Researcher: How does a nanobody hold onto a surface where charged side chains surround leucines and a stretch of strand, offering greasy and polar chemistry side by side? That is the problem at this site on the probable GTP-binding protein EngB from Thioalkalivibrio.

The target is: MRNPFREAEFVLGAGQLDQLPEDTGAEIAFAGRSNAGKSSALNALCERRALARVGRTPGRTQEINVFRLPPTGRRRLVDLPGYGYAKVSARQRAHWDRLIGDYLRERRSLAGLVLIMDIRHPLTPLDETLLHWLAGQPRTLHVVLTKADKVSRSEADRQLQATRRGLEARGLEATLQTFSALKRKGVDDLRGLLLDWLDAADPEGQTTGAHRAPD

The starting nanobody is: QVQLQESGGGLVQPGGSLRLSCAASGFTVSRYPMGWFRQAPGKEREFVAASYGGYGNTNYADSVKGRFTISTDNAKNTVYLQMNSLNSGDTAVYYCAATPFFGLDLSDPENYVYWGQGTQVTVSS

Here is the predicted structure of the unmutated complex.
């Protein structure tokens, strides 16, 4: 199988940390402000039209959605609830902040975090709670600036540099890329990086000889 | 703060070999695209090789393919350039570079953010 993300299978939605699958193997979490393009990026990565929607129960937008990857199921994709919804109560927001913070602090199988930002508005104030947690609990971080088709090449380069500088000013080590689900640009780069993360964190979970030699 | 320090340069006879090292601090080499460039006196800086931390995604300038190999040692947080079958055209200052950006043309030096100070390689005639 050349793209193991293509066969991602929904496992559960967790509203509490103790509802997550056993903390073994390796997983990659996806985070981002609501409407930043996280669902589109997940769908593009998995070559699916509605993976993120299939994994959600109506009315449960505030859950951690877990997808397992074949063949062993020891590898997972984790869709964290989007933040910044205007229509959530302060109590629900405080719950999300605790859930995400606890997840980042406690989840041992978390190999890395993909943080989704709209390239036109990276590093918004809505991202600050998550960035604060990341600065206090370092994790492997990759930032995906989505909707790159909406800006010029020179503007995309400026936003990459500005976002890098902003993360460094907050004490965060991160890699970054631009991404366009519409143009299908950056998908292969993301897939390769995430496979590298999973292989490093769970070397026994990959089938022997499954990776093709680079050209 | 991110720093790159090259070492391993020197004098070598034609047909000889050298291994350049690039020790990194302030970031993890296995997570970042890394590149080697070189610059001979009076010439523009030239792409040599690039990798994503030692995985099979590597790229080489045509002039060094089959002779040079880029690799990493994650335990030492170090990137190497193994240079074999050296000739006079390989005489240059060699620079290690890193970028946090994925999906950019790694042969373009403008896409790299962090640079070492360089190490001299001289292939004597």
């Amino acid at each position: 199988m050349r793209n193991p993300f293509r066969e991602a299978e929904f496992v559960l939605g967790a509203g509490q940390l103790d509802q997550l699958p056993e903390d073994t193997g390796a997983e990659i979490a996806f985070a981002g402000r609501s409407n930043a393009g996280k669902s589109s990026a997940l769908n593009a990565l998995c070559e699916r039209r509605a993976l993120a929607r299939v994994g959600r129960t109506p009315g449960r937008t505030q859950e951690i959605n877990v997808f397992r990857l074949p063949p062993t199921g020891r590898r997972r994709l984790v869709d964290l609830p989007g933040y910044g919804y205007a229509k959530v109560s302060a109590r629900q927001r405080a719950h999300w902040d605790r859930l995400i913070g606890d997840y980042l602090r406690e989840r041992r199988s978390l190999a890395g975090l993909v943080l989704i930002m709209d390239i036109r508005h990276p590093l918004t104030p809505l991202d600050e709670t998550l960035l604060h947690w990341l600065a206090g609990q370092p994790r492997t971080l990759h930032v995906v600036l989505t909707k790159a088709d909406k800006v010029s090449r020179s503007e995309a380069d400026r936003q990459l540099q500005a976002t890098r500088r902003g993360l460094e000013a907050r004490g965060l080590e991160a890699t970054l890329q631009t991404f366009s689900a519409l143009k299908r640009k950056g998908v292969d780069d993301l897939r390769g990086l995430l496979l590298d993360w999973l292989d490093a964190a769970d070397p026994e979970g990959q089938t022997t000889g499954a990776h093709r030699a680079p050209d | 703060q991110v720093q790159l320090q090259e070492s391993g340069g020197g004098l070598v006879q034609p047909g000889g070999s050298l291994r350049l090292s690039c020790a990194a601090s302030g970031f993890t080499v296995s997570r970042y695209p890394m590149g080697w460039f070189r610059q001979a006196p009076g010439k523009e800086r030239e792409f040599v090789a690039a990798s994503y931390g030692g995985y099979g995604n590597t790229n080489y300038a045509d002039s060094v393919k089959g002779r040079f190999t880029i690799s990493t040692d994650n335990a030492k947080n170090t990137v190497y350039l193994q240079m074999n079958s050296l000739n006079s055209g390989d005489t240059a200052v060699y620079y290690c570079a890193a970028t946090p950006f994925f999906g950019l043309d790694l042969s373009d030096p403008e896409n790299y953010v962090y640079w070492g100070q360089g190490t001299q390689v001289t292939v004597s005639s």

Modeller: All structures and binding effects here are predictions, with no measurements behind them. Numbering is sequential along each chain, without an antibody scheme. Substitutions are always in the binder, and numbers above 125 always belong to the target.

Researcher: Take P100Q in CDR3. The proline rests against target R164 and L176 and shares a backbone hydrogen bond with L176. Would glutamine be a step backward?

Modeller: Yes, predicted binding worsens greatly, so the starting design remains the incumbent, our best so far. Q100 keeps the backbone bond and adds one to A174, but stops packing against L176, while binder R31 loses T140. Those losses may outweigh the gain.

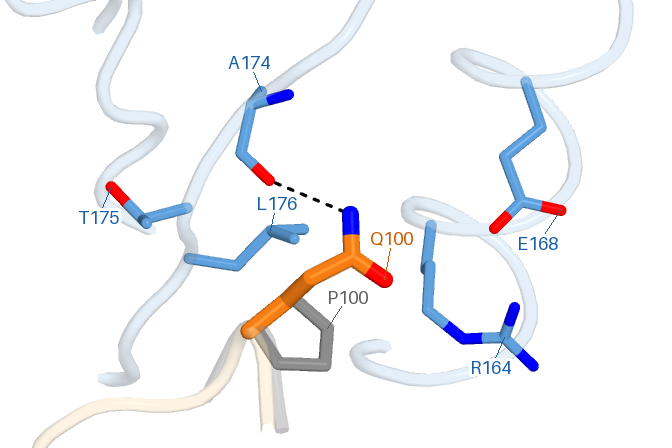
P100Q beside target R164, A174 and L176, with the old side chain gray, the new one orange and target residues blue. These views use one predicted model apiece and draw its polar contacts as dashes; a bond that most other predictions lack is treated as absent in the text.

Researcher: In CDR1, Y32 lies against E173, A174 and T175, hydrogen-bonding to the A174 backbone. G56 in CDR2 has no steady partner. Does Y32W+G56R strengthen the hold?

Modeller: Yes, it strengthens predicted binding and becomes the incumbent. W32 covers E173 and T175 without that bond, R56 makes no lasting contact, and binder Y114 gains a hydrogen bond to R164. Either the broader ring or added positive charge near an acidic surface could help.

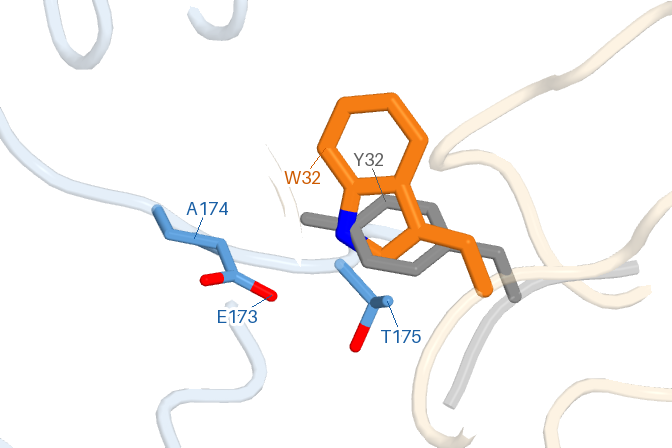
Y32W beside target E173, A174 and T175.

Researcher: Characterise the outcome of W32E+Y55W, replacing that tryptophan and a CDR2 tyrosine that leans on D196.

Modeller: Severely impaired binding is predicted, and no reliable pose emerges. Glutamate near E173 could be repelled, though Y55W may contribute.

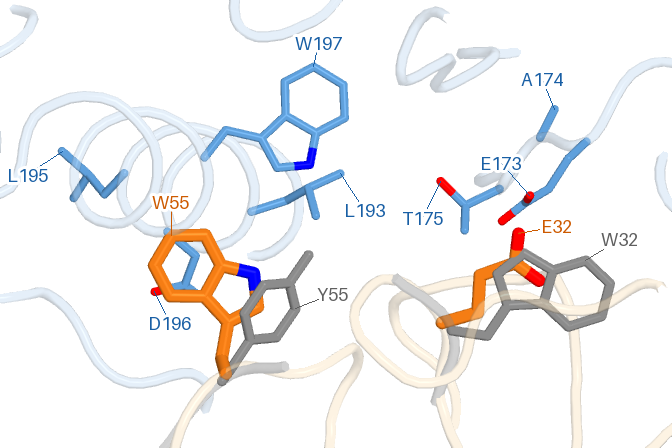
W32E+Y55W laid onto the earlier pose, near target E173, T175 and D196.

Researcher: F27 in CDR1 touches E173, and V113 in CDR3 touches R164. Would F27Q+V113E set the binder back?

Modeller: Yes, modelled binding worsens sharply. Q27 still meets E173, and E113 gains a salt bridge to R164 and a hydrogen bond to Q161. However, W32 loses E173 and P100 loses its L176 packing. New polar pairs may not repay disturbed packing and the cost of shedding water.

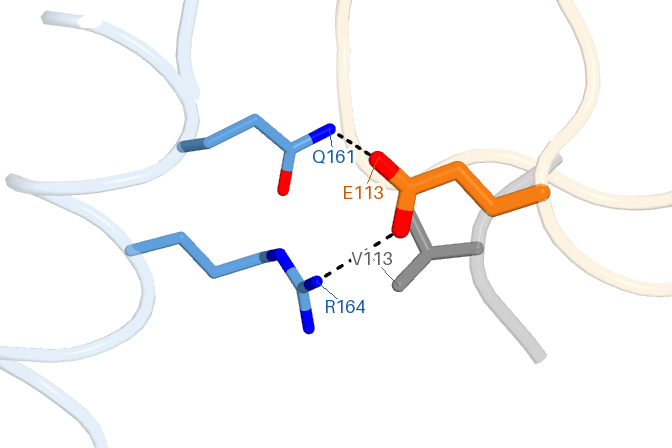
V113E beside target Q161 and R164.

Researcher: Does F27N alone, removing the ring beside E173, tighten the grip?

Modeller: No, predicted binding stays roughly where it was, and the incumbent stands. N27 hydrogen-bonds to E173 through its backbone, while R31 loses T140. The ring appears dispensable.

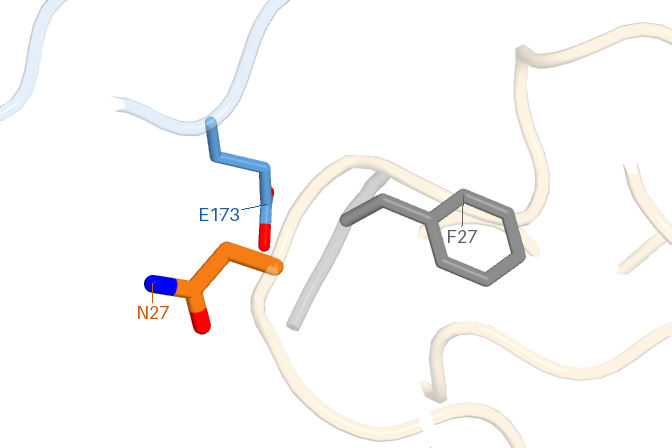
F27N beside target E173, with the old binder laid onto the new pose.

Researcher: How would you characterise N59R, at a CDR2 position with no steady target contact?

Modeller: Essentially unchanged binding is expected, so it is not kept. Arginine finds no partner either, which probably explains the indifference.

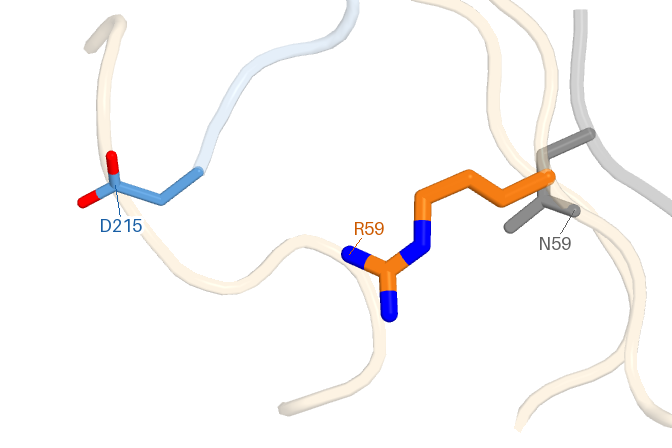
N59R with target D215.

Researcher: Would P100Y, replacing the proline against R164 and L176, be a step backward?

Modeller: Yes, computed binding worsens greatly, with no dependable placement of the binder. A bulky ring may not fit so close to the target strand.

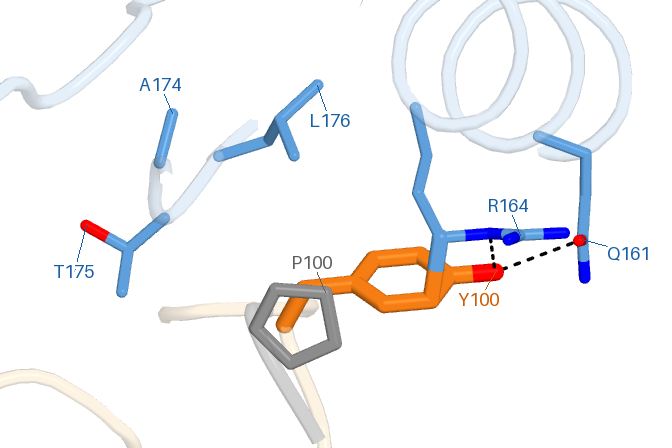
P100Y with target R164, T175 and L176.

Researcher: N57 in CDR2 grazes D215. In CDR3, P100 meets R164 and L176, F101 meets those plus L160 and Q161, and L104 lacks a steady partner. Does N57R+P100Q+F101I+L104K strengthen binding?

Modeller: Yes, predicted binding strengthens, and this mutant becomes the incumbent. Q100 keeps the backbone bond, lies against R164, T175 and L176, and hydrogen-bonds to E168. I101 retains L160, R164 and L176, K104 forms a salt bridge with D157, and R57 brushes A213. P100Q alone hurts the starting design, so its surroundings seem to matter, but no single substitution can take the credit.

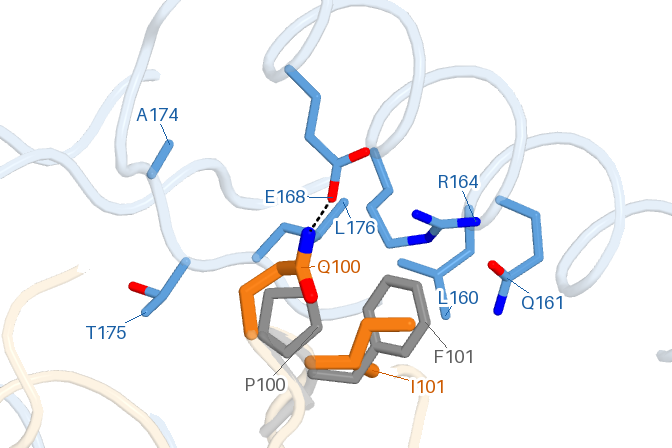
P100Q+F101I among target L160, R164, E168 and L176.

Researcher: F102 in CDR3 nestles against H142, T175 and L193, its backbone bonded to that of L176. Characterise F102Y.

Modeller: Binding is predicted to be about the same, so phenylalanine stays. Tyrosine preserves all these contacts, suggesting that the ring does the work and the hydroxyl adds little.

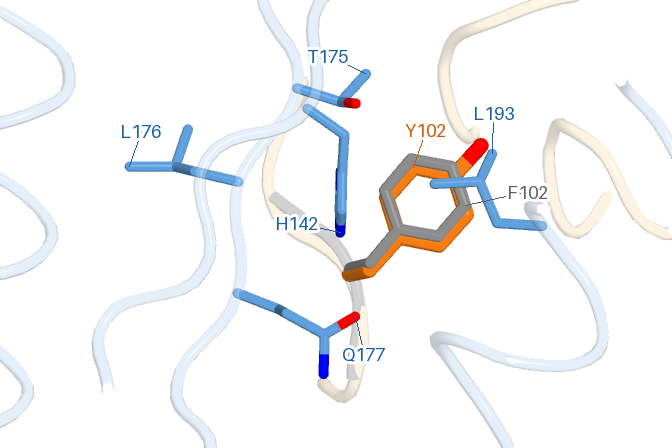
F102Y among target H142, T175, L176 and L193.

Researcher: Y52 in CDR2 has no stable contact. Would Y52I be a step backward?

Modeller: No, a predicted step forward, and the new incumbent. I52 only skims D196, so its own contacts hardly explain the gain. Binder R57 now touches G192 and forms a salt bridge with D196, so perhaps the smaller residue lets the loop settle.

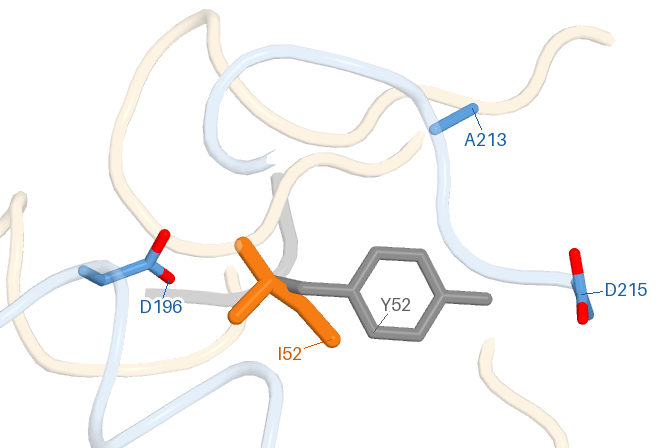
Y52I with target D196, A213 and D215.

Researcher: R56 now lies against D196 and pairs with D199, while Q100 engages R164, E168, T175 and L176. Does R56S+Q100F improve the hold?

Modeller: No, modelled binding gets much weaker. S56 loses the salt bridge, F100 loses E168 and T175, and neighbouring I101 comes off R164 and L176. This echoes P100Y, although the lost charge could also matter.

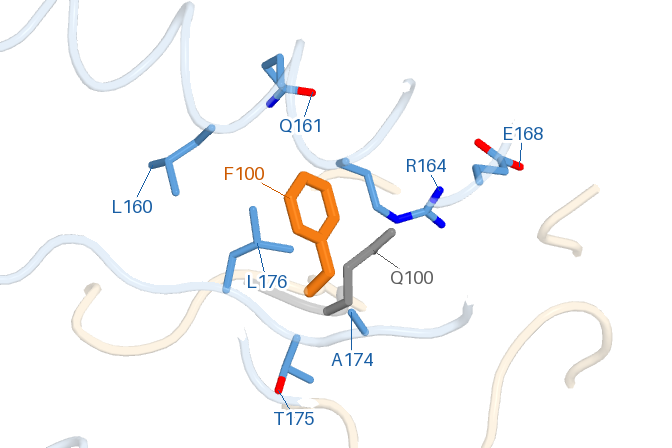
Q100F among target R164, E168, T175 and L176.

Researcher: T28 in CDR1 hydrogen-bonds to E173, and R56 pairs with D199. In CDR3, G103 grazes D189 and Y114 bonds to E168. Characterise T28V+R56I+G103N+Y114Q.

Modeller: Greatly impaired binding, by prediction. The pose shifts, with I56 against D189, G192 and L193, and N103 against Q177 and T178. V28 and Q114 have no steady partners, and R57 loses D196. The new contacts apparently cannot replace those polar anchors.

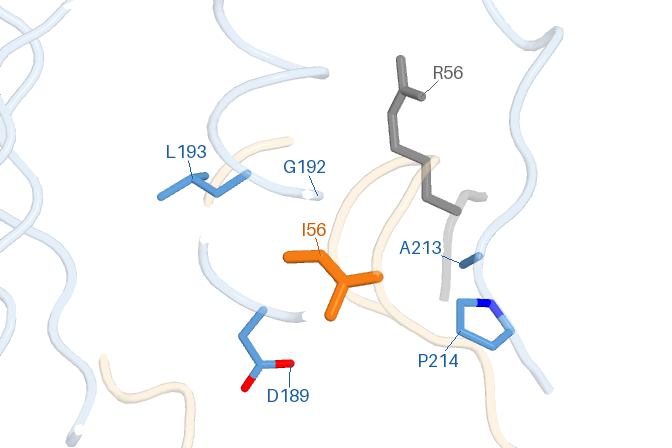
R56I near target D189, G192 and L193, with the old binder laid onto the new pose.

Researcher: Would F102Q+G103H be a setback? It replaces the ring against H142, T175 and L193, and the glycine near D189.

Modeller: Yes, predicted binding falls steeply. Q102 keeps H142 and the backbone bond but trades T175 and L193 for Q177. H103 finds no partner, and K104 loses D157. Lost hydrophobic packing is a plausible cause, as is a loop reshaped without its glycine.

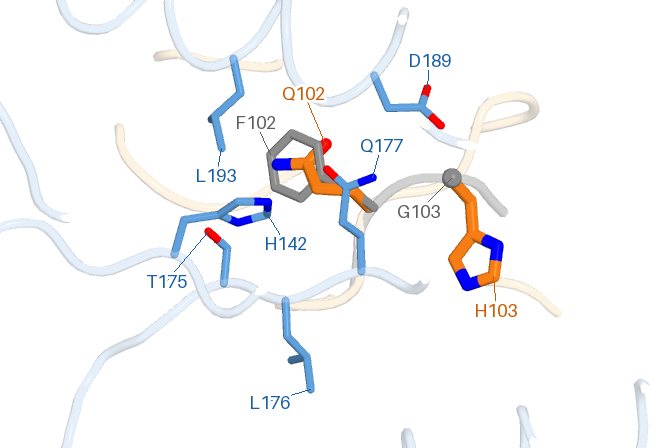
F102Q+G103H near target H142, Q177, D189 and L193.

Researcher: F27 and W32 both touch E173, and W32 also covers T175. Does F27H+W32L strengthen binding?

Modeller: No, computed binding gets weaker. H27 keeps E173 and bonds to the A174 backbone, but L32 scarcely reaches T175, and Q100 loses packing against T175 and L176. Leucine may be too small to support this region.

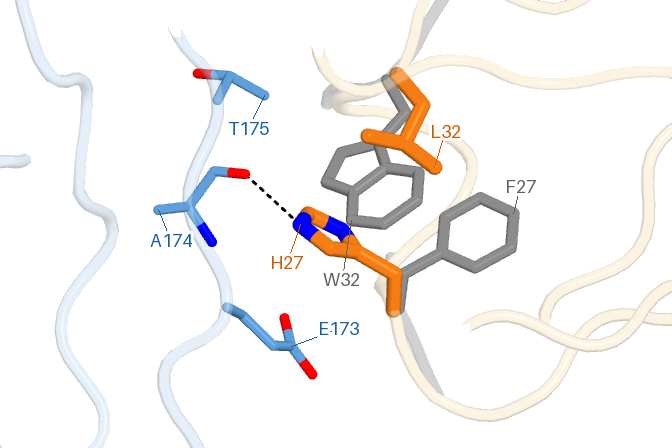
F27H+W32L beside target E173, A174 and T175.

Researcher: Characterise F27H+I101Q+G103R+K104D. F27 meets E173, I101 meets L160, R164 and L176, G103 brushes D189, and K104 pairs with D157.

Modeller: Predicted binding is heavily impaired, with no trustworthy pose to explain it. Plausible liabilities include a polar group among the leucines and an aspartate facing D157.

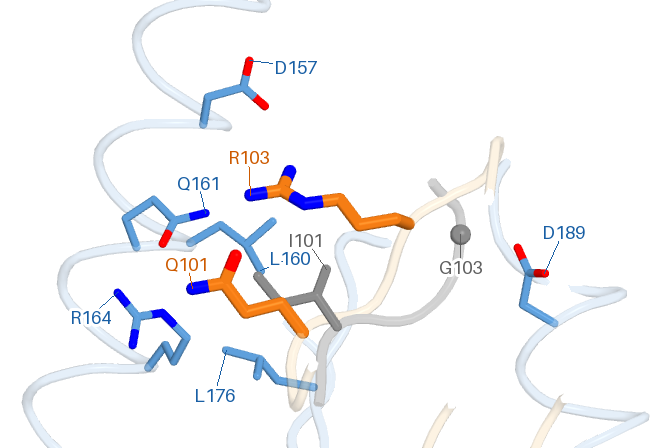
I101Q+G103R laid onto the earlier pose, near target L160, L176 and D189.

Researcher: Would F102Y be a step backward in the present incumbent, where the ring still meets H142, T175 and L193?

Modeller: No, the prediction is more like standing still, and F102 remains. The contacts again persist, so either ring seems to serve.

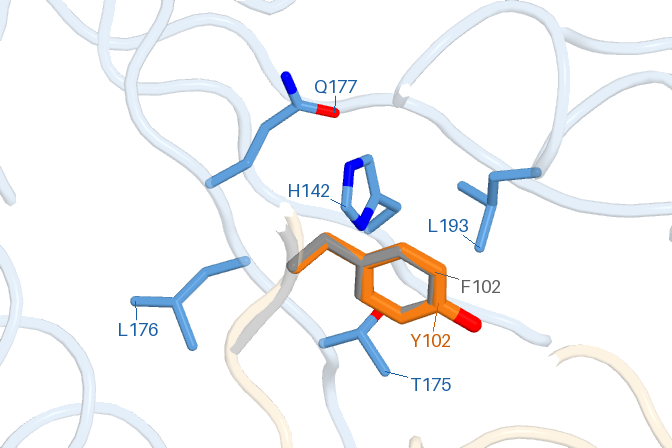
F102Y beside target H142, T175 and L193.

Researcher: F27 touches E173, R31 in CDR1 bonds to T140, R57 pairs with D196, and V113 touches R164. Does F27H+R31I+R57V+V113W hold the target more firmly?

Modeller: No, far weaker binding is expected. The binder adopts a different pose, with I31 at target R68 and R74, V57 near target V11, W113 against R212, A213 and P214, and H27 unengaged. Removing both arginines may undermine the original orientation, though the bulky tryptophan could too.

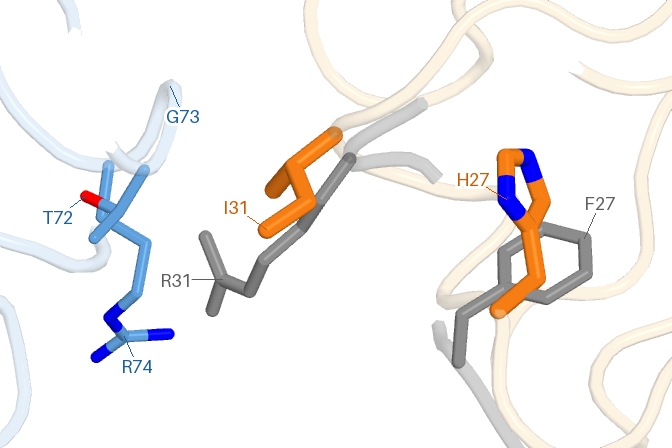
F27H+R31I with target T72, G73 and R74, the old binder laid onto the new pose.

Researcher: Characterise F27T+R57Q, replacing the ring on E173 and the arginine against G192 and D196.

Modeller: Impaired binding is predicted. T27 hardly reaches E173, T28 loses its backbone bond there, and Q57 has no steady contact. Since F27N is tolerated, the missing salt bridge is the likelier cause, though this mutant does not isolate it.

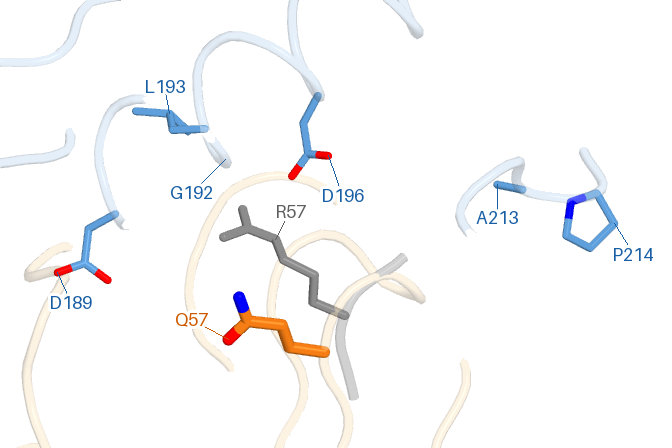
R57Q near target G192, L193 and D196.

Researcher: Which design comes out best overall?

Modeller: The incumbent carrying Y32W+Y52I+G56R+N57R+P100Q+F101I+L104K. It is predicted to bind far better than the start, with a confidently modelled interface.

Its sequence is: QVQLQESGGGLVQPGGSLRLSCAASGFTVSRWPMGWFRQAPGKEREFVAASIGGYRRTNYADSVKGRFTISTDNAKNTVYLQMNSLNSGDTAVYYCAATQIFGKDLSDPENYVYWGQGTQVTVSS

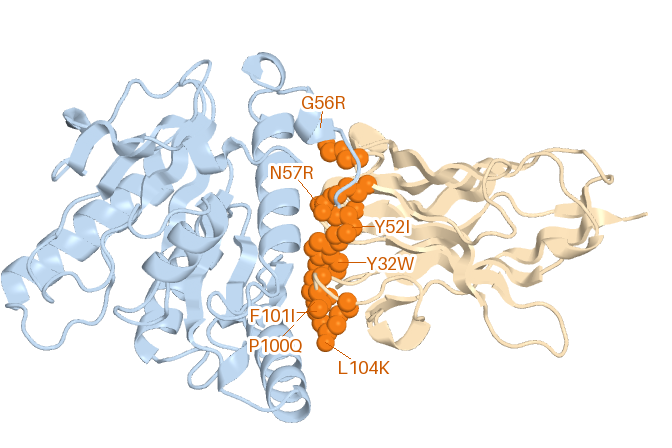
The final complex, with the target pale blue, the binder pale orange and side chains that differ from the start as orange spheres.

Researcher: What does this target want from a binder?

Modeller: The predictions favor a CDR3 whose backbone bonds to target L176 at binder positions 100 and 102. Around that, they favor a hydrophobic residue at 101 against L160 and L176, and phenylalanine or tyrosine at 102 against H142, T175 and L193. Glutamine at 100 can reach E168, but succeeds here only alongside other substitutions.

At the edges, they favor a large aromatic at binder 32 and positive side chains at 56, 57 and 104, facing target D199, D196 and D157 respectively. Isoleucine beats tyrosine at 52, probably indirectly. The best design also keeps hydrogen bonds from T28, R31 and Y114, and valine at 113 against R164.

They disfavor aromatics at 100, polar replacements at 101 or a ringless one at 102, acids at 32, 104 or 113, and removal of the CDR2 arginines. Most of these warnings come from combined substitutions, so each remains an inference.